# Designing a nanobody against phosphoglycerate mutase

The target was phosphoglycerate mutase from Bacillota: MERAIIYYAKTGLEATDHFVPELLEKYCKDNGYEIVAMLSEPASTEGVSFSMKYAIIGLNMEEDVNTIITLSKDMIGATDETVIDTLGKLSEYDIYVEDINGELEECYEMMYKEPVQESDIRGLVLDTVSKFYHNIRDGR

The starting nanobody, numbered sequentially along its chain: QLQLVESGGGLVQAGGSLRLSCTASGSTYGMGWFRQGPGKEREFVAYIRRSGDKTYYADSVKGRFTISRDNAKNTLYLQMNSLKSEDTAVYYCAALWLGEDFEFVWGKGTRVTVSS

Predicted structure:
């Protein structure tokens, strides 16, 4: 069974704050995650606080847990820049965040985008040149 | 509530050495040192697992600083050698602690000043 930490930010709205951890627990159960810890803090523009990041990193070092389950991208940060910075910091420790809404996958793609390969560039250039010569010959 | 009390900070000349200590009021999981220089954000320095079998260091201190712990005394140490002016900071002890839930607990800090 894969192991996970649940993380969520509390809004202060009682109904919402009660519902979110239940939803995350159900998600973990349905997807085969063993819950190592449940962590929460008041929501802020900082996103995941400095202390909370190191609580997560510390648990990784002690318990060999690599997966954080959360509700949405907004739980990680208020801006894409903050989200990417936080995901980057955690990934240095092989810690990855999965959100129920599926929003973070795109953030990871942006972070780990491979450099344009020389063969890919060459292929595109050759294809473009070929089309150019073909069009010239036919359209003359 | 877990309490962490640092000691051993002070004024030292560049190239010198200093040993920091941190006593915890109870058992902890891993423990570590962080620091905050003038006008800078708090940064990671070193961390040691509860068992003491693995240590982690920031690149800036590797080879100069050594973290260790004595679980019988609930005490964490940081041996700092070959000190540089850029090591000037308030040094914070920190610990992963299980109260009701896991949390990262901070000490109040001890000041280290490295003069040239």
């Amino acid at each position: 069974m894969e192991r996970a930490i649940i993380y969520y930010a509390k809004t202060g709205l009682e109904a919402t704050d009660h519902f979110v951890p239940e939803l995350l627990e159900k998600y973990c159960k349905d997807n085969g995650y063993e819950i190592v810890a449940m962590l929460s803090e008041p929501a802020s523009t900082e996103g995941v606080s400095f202390s909370m990041k190191y609580a997560i990193i510390g648990l990784n070092m002690e318990e060999d847990v690599n997966t954080i389950i959360t509700l949405s991208k907004d739980m990680i940060g208020a801006t894409d820049e903050t989200v990417i910075d936080t995901l980057g910091k955690l990934s240095e420790y092989d810690i990855y965040v999965e959100d129920i809404n599926g929003e973070l996958e795109e953030c990871y793609e942006m972070m780990y985008k491979e450099p344009v390969q020389e063969s890919d560039i060459r292929g595109l250039v050759l294809d473009t040149v070929s089309k150019f010569y073909h069009n010239i010959r036919d359209g003359r | 509530q877990l309490q962490l009390v640092e000691s051993g900070g002070g004024l030292v000349q560049a190239g010198g050495s200093l040993r920091l200590s941190c006593t915890a009021s109870g058992s902890t999981y891993g423990m570590g040192w962080f620091r905050q220089g003038p006008g800078k954000e708090r940064e990671f320095v070193a961390y040691i697992r509860r068992s003491g079998d693995k240590t982690y260091y920031a690149d800036s201190v590797k080879g100069r600083f050594t973290i260790s712990r004595d679980n019988a005394k609930n005490t964490l140490y940081l041996q700092m050698n070959s000190l540089k002016s850029e090591d000037t900071a308030v040094y914070y002890c920190a610990a992963l602690w299980l109260g009701e839930d896991f949390e990262f607990v901070w000490g109040k800090g001890t000041r280290v000043t490295v003069s040239s």

All structures and binding effects here, however plausible, were computed rather than measured.

## Variant 1

The starting nanobody received arginine in place of Tyr56, which touched target Met61, and valine in place of Leu96, which touched target Leu59 and Glu62. Computed binding went down sharply, and both changes were dropped. No reliable pose emerged to explain why.

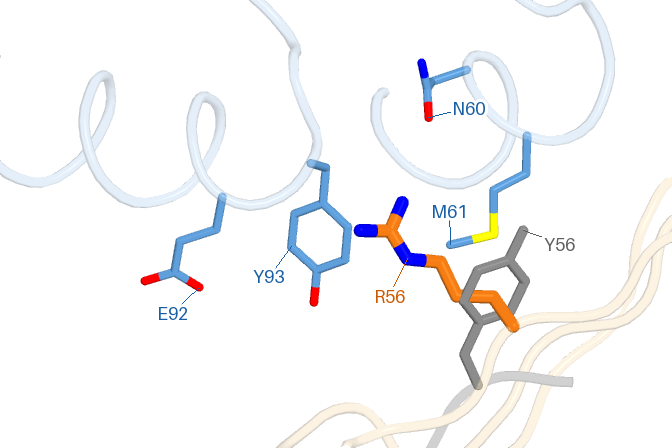
Arginine (orange) in place of Tyr56 (gray), with target Asn60, Met61, Glu92 and Tyr93 (blue). These views use one predicted model apiece and draw its polar contacts as dashes; some don't hold up in repeat predictions, and the text doesn't count them.

## Variant 2

Tryptophan went in place of Phe102, which lay against target Ala37, Leu39 and Leu59. Predicted binding improved, making this the current lead. The larger ring kept those partners, probably covering the hydrophobic patch more fully, and binder Phe44 gained contact with target Tyr93.

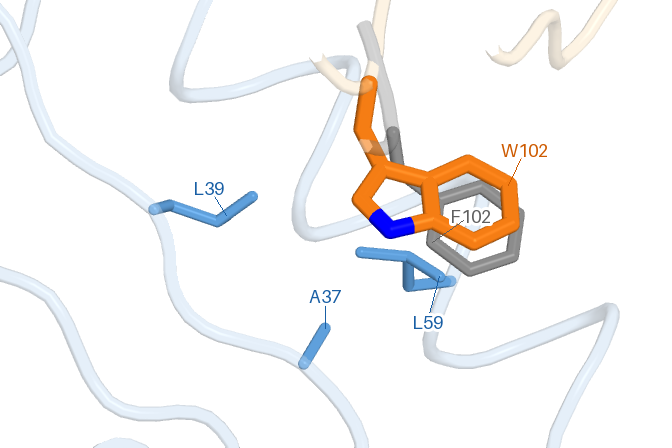
Tryptophan in place of Phe102, with target Ala37, Leu39 and Leu59.

## Variant 3

Next came tyrosine in place of Gly30, whose backbone hydrogen-bonded to target Glu62. The variant ranked worse and was discarded. Tyrosine reached target Gly58, but the hydrogen bond disappeared and binder Leu96 lost target Gly58 and Glu62, suggesting crowding.

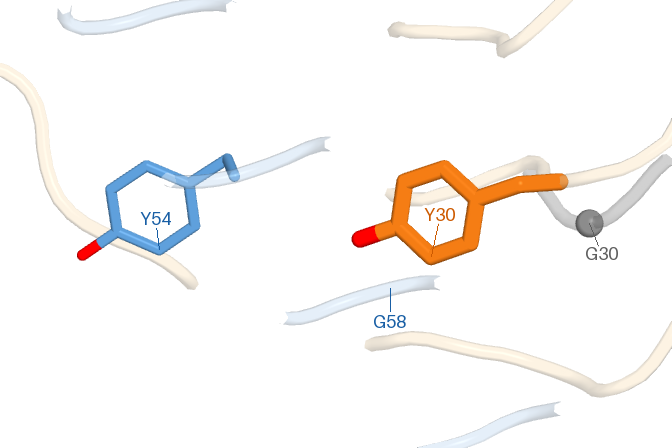
Tyrosine in place of Gly30, old binder overlaid on the new pose, with target Tyr54 and Gly58.

## Variant 4

This variant put lysine in place of Arg49 and arginine in place of Tyr56. Both old residues made polar contacts with target Met61 and Asp64, and Arg49 also engaged target Glu62. Predicted affinity increased, and the pair joined the current lead.

Lys49 rested against target Met61 and Glu62, and Arg56 against target Met61 and Tyr93. Repacking, which extended to the binder's Phe34, Phe44 and Tyr47, may have outweighed the lost polar bonds, though neither change could be credited alone.

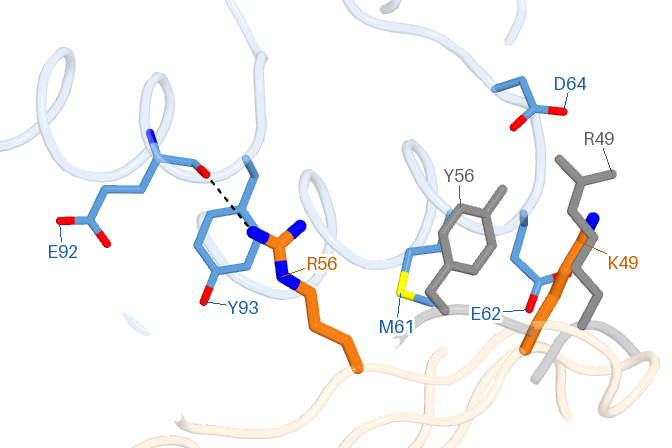
Lysine in place of Arg49 and arginine in place of Tyr56, with target Met61, Glu62, Asp64 and Tyr93.

## Variant 5

Tryptophan was tried in place of Phe104, which touched target Ser51, Tyr54 and Ala55. Predicted binding was reduced, so phenylalanine stayed. Tryptophan met the same residues, leaving the decline unexplained.

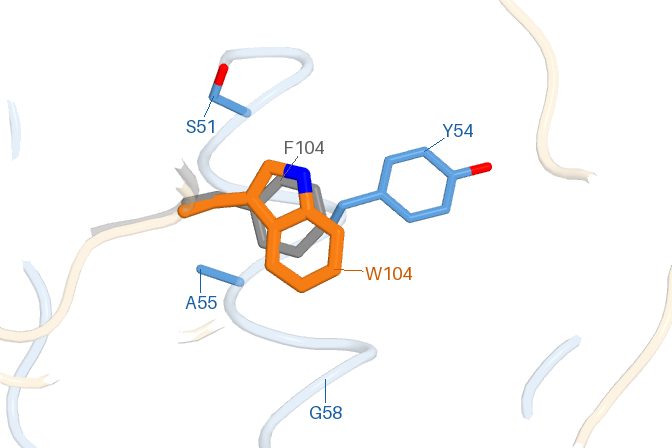
Tryptophan in place of Phe104, with target Ser51, Tyr54 and Ala55.

## Variant 6

Alanine went in place of Gly30, whose backbone bonded to target Glu62, and arginine in place of Lys49, which touched target Met61 and Glu62. Computed binding went up, and this became the current lead.

Ala30 kept the backbone bond while nestling against target Gly58 and Glu62, and Arg49 hydrogen-bonded to target Met61's backbone. Binder Tyr47 also gained target Tyr54 and Ile57. A methyl group plausibly fitted where tyrosine had not, although either change could have driven the gain.

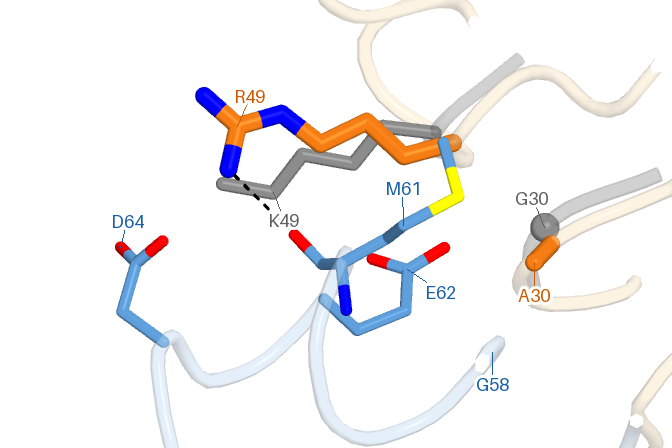
Alanine in place of Gly30 and arginine in place of Lys49, with target Gly58, Met61 and Glu62.

## Variant 7

Glycine returned in place of Ala30, which touched target Gly58 and Glu62, and phenylalanine in place of Trp102, which covered target Ala37, Leu39 and Leu59. Predicted affinity decreased, and neither was kept. Thinner packing was the likely cause: Gly30 retained only its backbone bond, Phe102 missed target Leu39, and binder Tyr47 lost its recent gains.

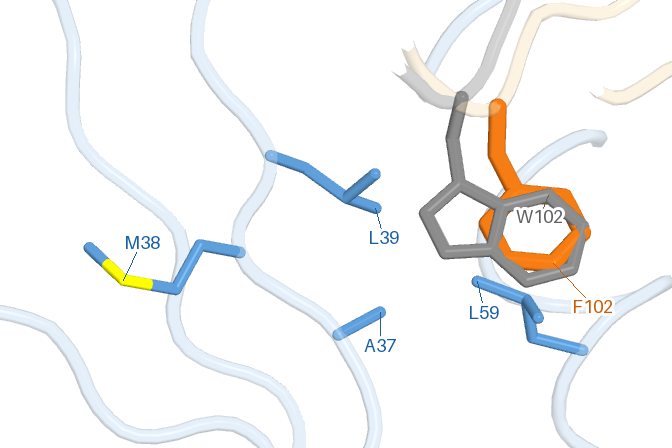
Phenylalanine in place of Trp102, with target Ala37, Leu39 and Leu59.

## Variant 8

Leucine went in place of Arg56, which hydrogen-bonded to target Asn60 and touched target Met61 and Tyr93. Predicted binding was essentially unchanged, so the current lead stood. Leucine kept the packing without the bond, suggesting that charge was dispensable here.

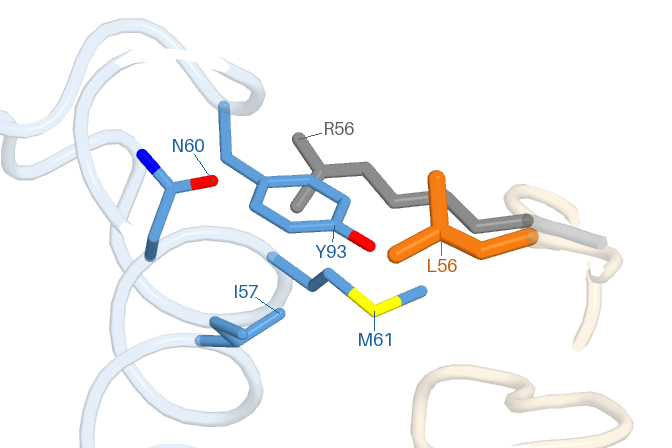
Leucine in place of Arg56, with target Asn60, Met61 and Tyr93.

## Variant 9

This variant combined phenylalanine in place of Trp102, on target Ala37, Leu39 and Leu59, with leucine in place of Phe104, on target Ser51, Tyr54 and Ala55. It ranked about level and was not adopted. Contacts with target Leu39 and Ala55 vanished, yet these smaller hydrophobic groups apparently sufficed, hinting that losing Ala30 had mattered in variant 7.

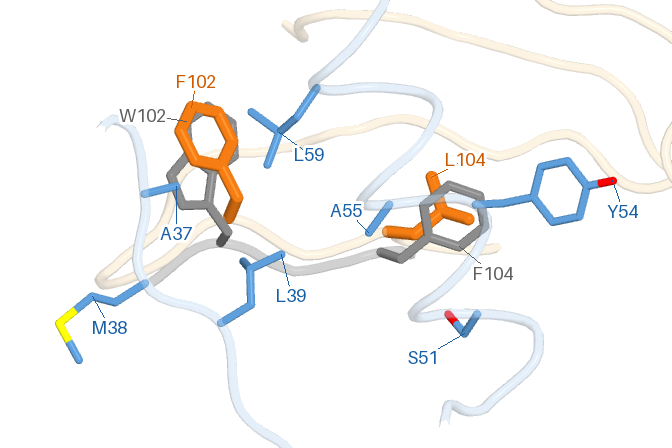
Phenylalanine in place of Trp102 and leucine in place of Phe104, with target Leu39, Tyr54, Ala55 and Leu59.

## Variant 10

Tyrosine went in place of Arg50, whose backbone bonded to target Glu62, and tryptophan in place of Arg56, which contacted target Asn60, Met61 and Tyr93. Computed binding held steady, and both arginines stayed. Tyr50 preserved the backbone bond and Trp56 the packing on target Met61 and Tyr93, which probably explained the tolerance.

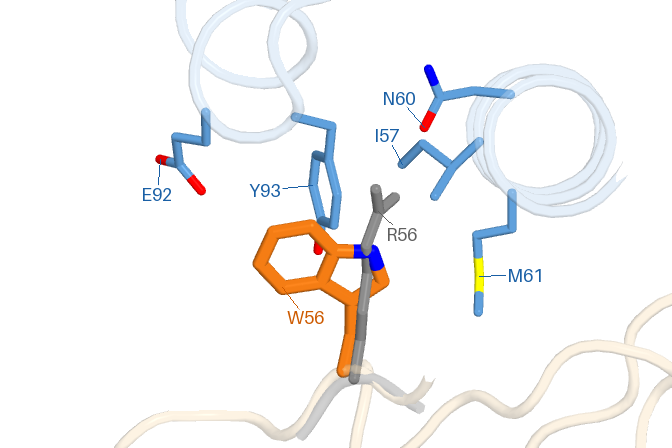
Tryptophan in place of Arg56, with target Asn60, Met61 and Tyr93.

## Variant 11

Isoleucine came in place of Tyr47, which spanned target Tyr54, Ile57, Gly58 and Met61, and aspartate in place of Phe104, on target Ser51, Tyr54 and Ala55. The pair ranked far worse and was rejected. Ile47 reached only target Met61, while Asp104 merely hydrogen-bonded to target Ser51. Losing two rings and putting charge against a largely nonpolar surface may both have contributed.

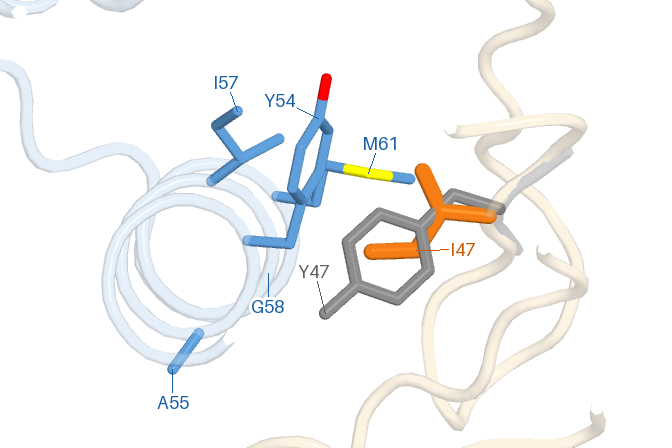
Isoleucine in place of Tyr47, with target Tyr54, Ile57, Gly58 and Met61.

## Variant 12

Lysine went in place of Tyr29, beside target Glu62, and tyrosine in place of Trp102, on target Ala37, Leu39 and Leu59. Predicted affinity barely moved, and the current lead remained. Both replacements kept the same partners, so one ring seemed adequate at binder position 102.

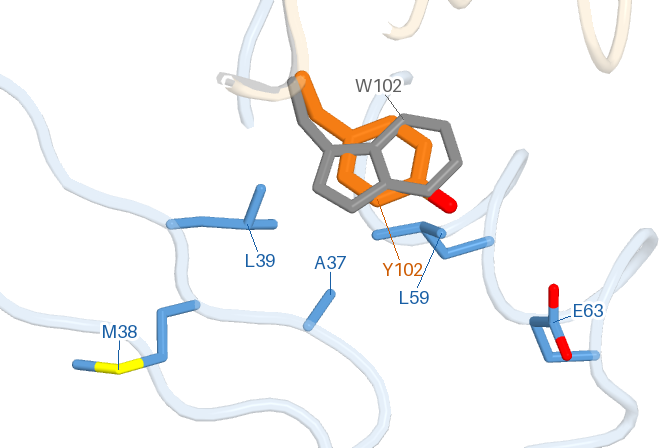
Tyrosine in place of Trp102, with target Ala37, Leu39 and Leu59.

## Variant 13

Here glycine stood in place of Tyr29, which touched target Glu62, and tyrosine in place of Arg56, which contacted target Asn60, Met61 and Tyr93. With predicted binding about the same, neither was retained. Gly29 only grazed target Glu62, while Tyr56 held target Met61 and Tyr93. Binder Lys54 lost its salt bridge to target Asp64, apparently at little cost.

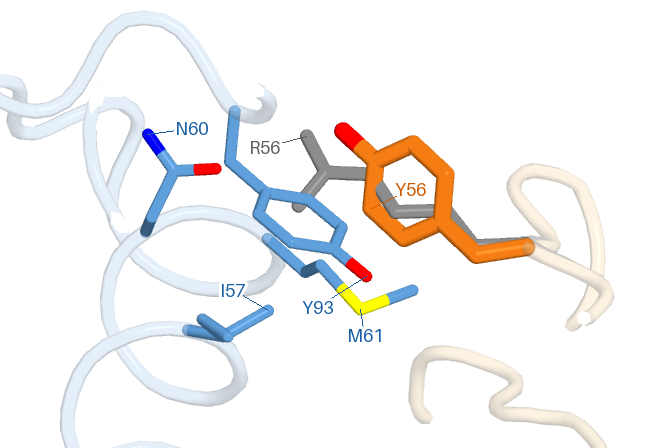
Tyrosine in place of Arg56, with target Asn60, Met61 and Tyr93.

## Variant 14

Methionine went in place of Lys54, the partner of target Asp64, and phenylalanine in place of Leu96, which sat against target Ala55, Gly58 and Leu59. Together they were expected to hurt binding and were dropped. Met54 traded the salt bridge for contact with target Met61. Phe96 lost target Gly58, perhaps because a flat ring matched the helix less well.

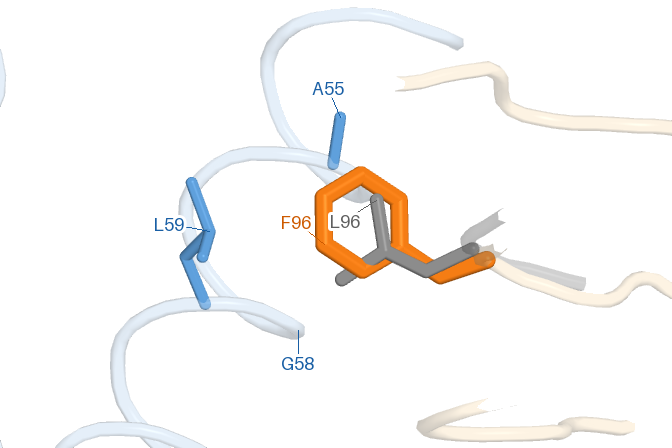
Phenylalanine in place of Leu96, with target Ala55, Gly58 and Leu59.

## Variant 15

The same salt bridge and helix contacts were probed with isoleucine in place of Lys54 and threonine in place of Leu96. Computed binding went down steeply, so the current lead stood. Ile54 scarcely reached target Met61, and Thr96 touched only target Gly58. Threonine was probably too short and polar, though it was not tested alone.

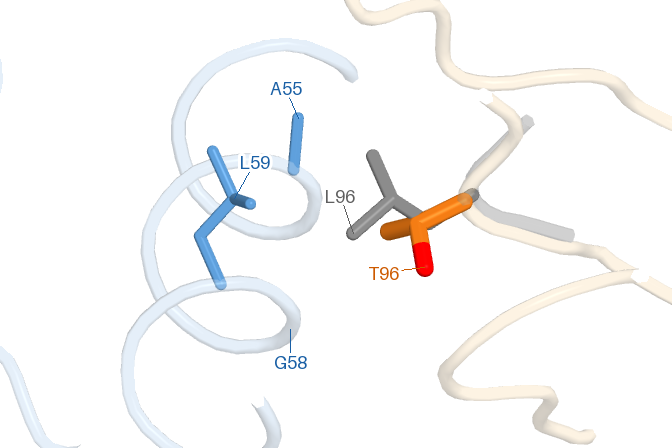
Threonine in place of Leu96, with target Ala55, Gly58 and Leu59.

## Variant 16

Threonine was tried in place of Ile48, which only brushed target Met61. Predicted binding was effectively unchanged, and isoleucine stayed. Threonine made equally little contact, consistent with a peripheral position.

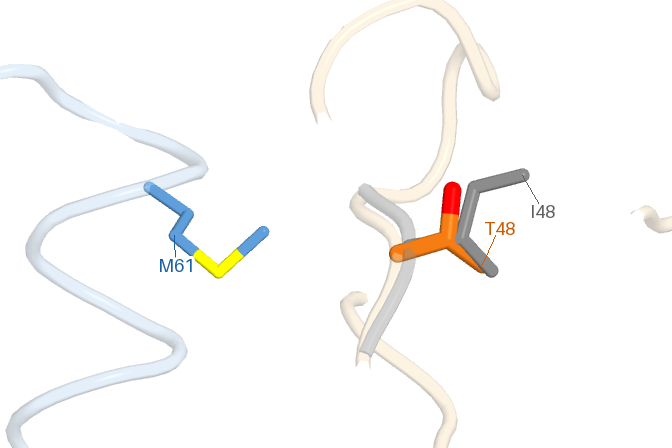
Threonine in place of Ile48, with target Met61.

## Variant 17

Isoleucine went in place of Trp102, on target Ala37, Leu39 and Leu59, and histidine in place of Phe104, on target Ser51, Tyr54 and Ala55. Predicted affinity decreased greatly, and both were discarded. Ile102 lost target Ala37, and His104 lost target Ser51. Less hydrophobic coverage across the two sites was a plausible cause.

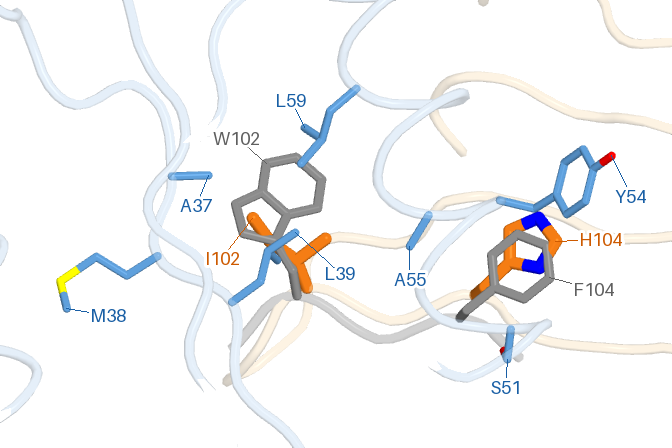
Isoleucine in place of Trp102 and histidine in place of Phe104, with target Ala37, Leu39, Ser51 and Tyr54.

## Variant 18

Phenylalanine came in place of Lys54, which paired with target Asp64, and tyrosine in place of Trp102, on target Ala37, Leu39 and Leu59. The variant ranked alongside the current lead without replacing it. Phe54 leaned on target Met61, and Tyr102 kept tryptophan's partners. The salt bridge again seemed expendable, pointing toward the loss of Leu96 in variants 14 and 15.

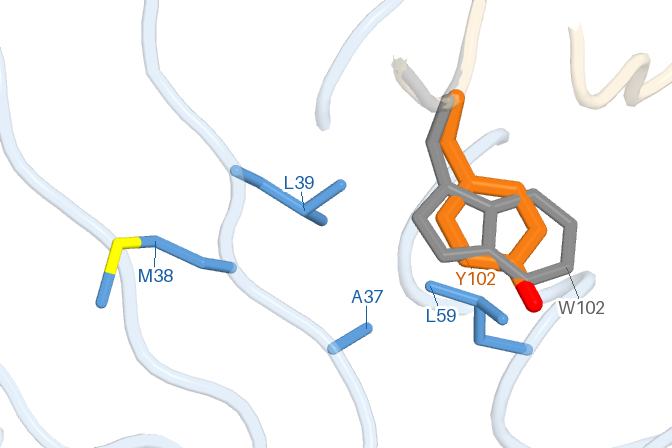
Tyrosine in place of Trp102, with target Ala37, Leu39 and Leu59.

## What this target wants from a binder

Variant 6 was the best overall, carrying alanine in place of Gly30, arginine in place of Tyr56 and tryptophan in place of Phe102. It ranked far better than the start, with a confidently predicted interface.

Its sequence: QLQLVESGGGLVQAGGSLRLSCTASGSTYAMGWFRQGPGKEREFVAYIRRSGDKTRYADSVKGRFTISRDNAKNTLYLQMNSLKSEDTAVYYCAALWLGEDWEFVWGKGTRVTVSS

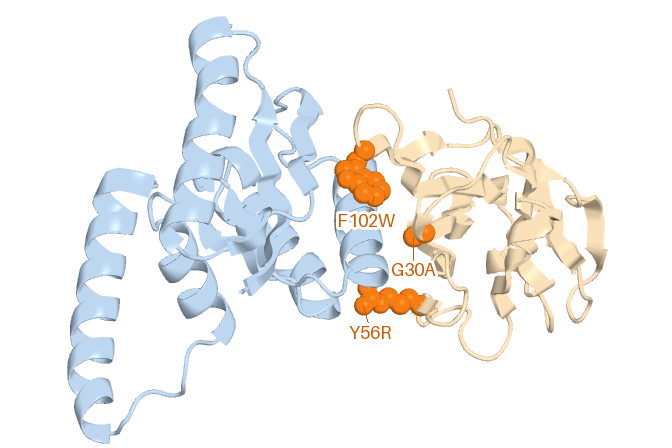
The final complex, with the target pale blue, the binder pale orange and side chains differing from the start as orange spheres.

The predictions favored hydrophobic coverage of the target's helical surface from Phe50 to Glu62, plus its strand residues Ala37 and Leu39. On the binder, that meant leucine at 96, tyrosine at 47, an aromatic ring at 102 and phenylalanine or possibly leucine at 104, though much of the evidence came from paired changes. Alanine at 30 with arginine at 49 combined close packing with backbone hydrogen bonds. Binder Phe34, Arg42, Phe44 and Trp106 also made contact but were never varied.

Binder positions 29, 48, 50, 54 and 56 appeared tolerant. The predictions disfavored a bulky ring at 30, tryptophan at 104, and every combination that replaced Leu96, removed the ring at 47 or 102, or put a polar or charged group at 104.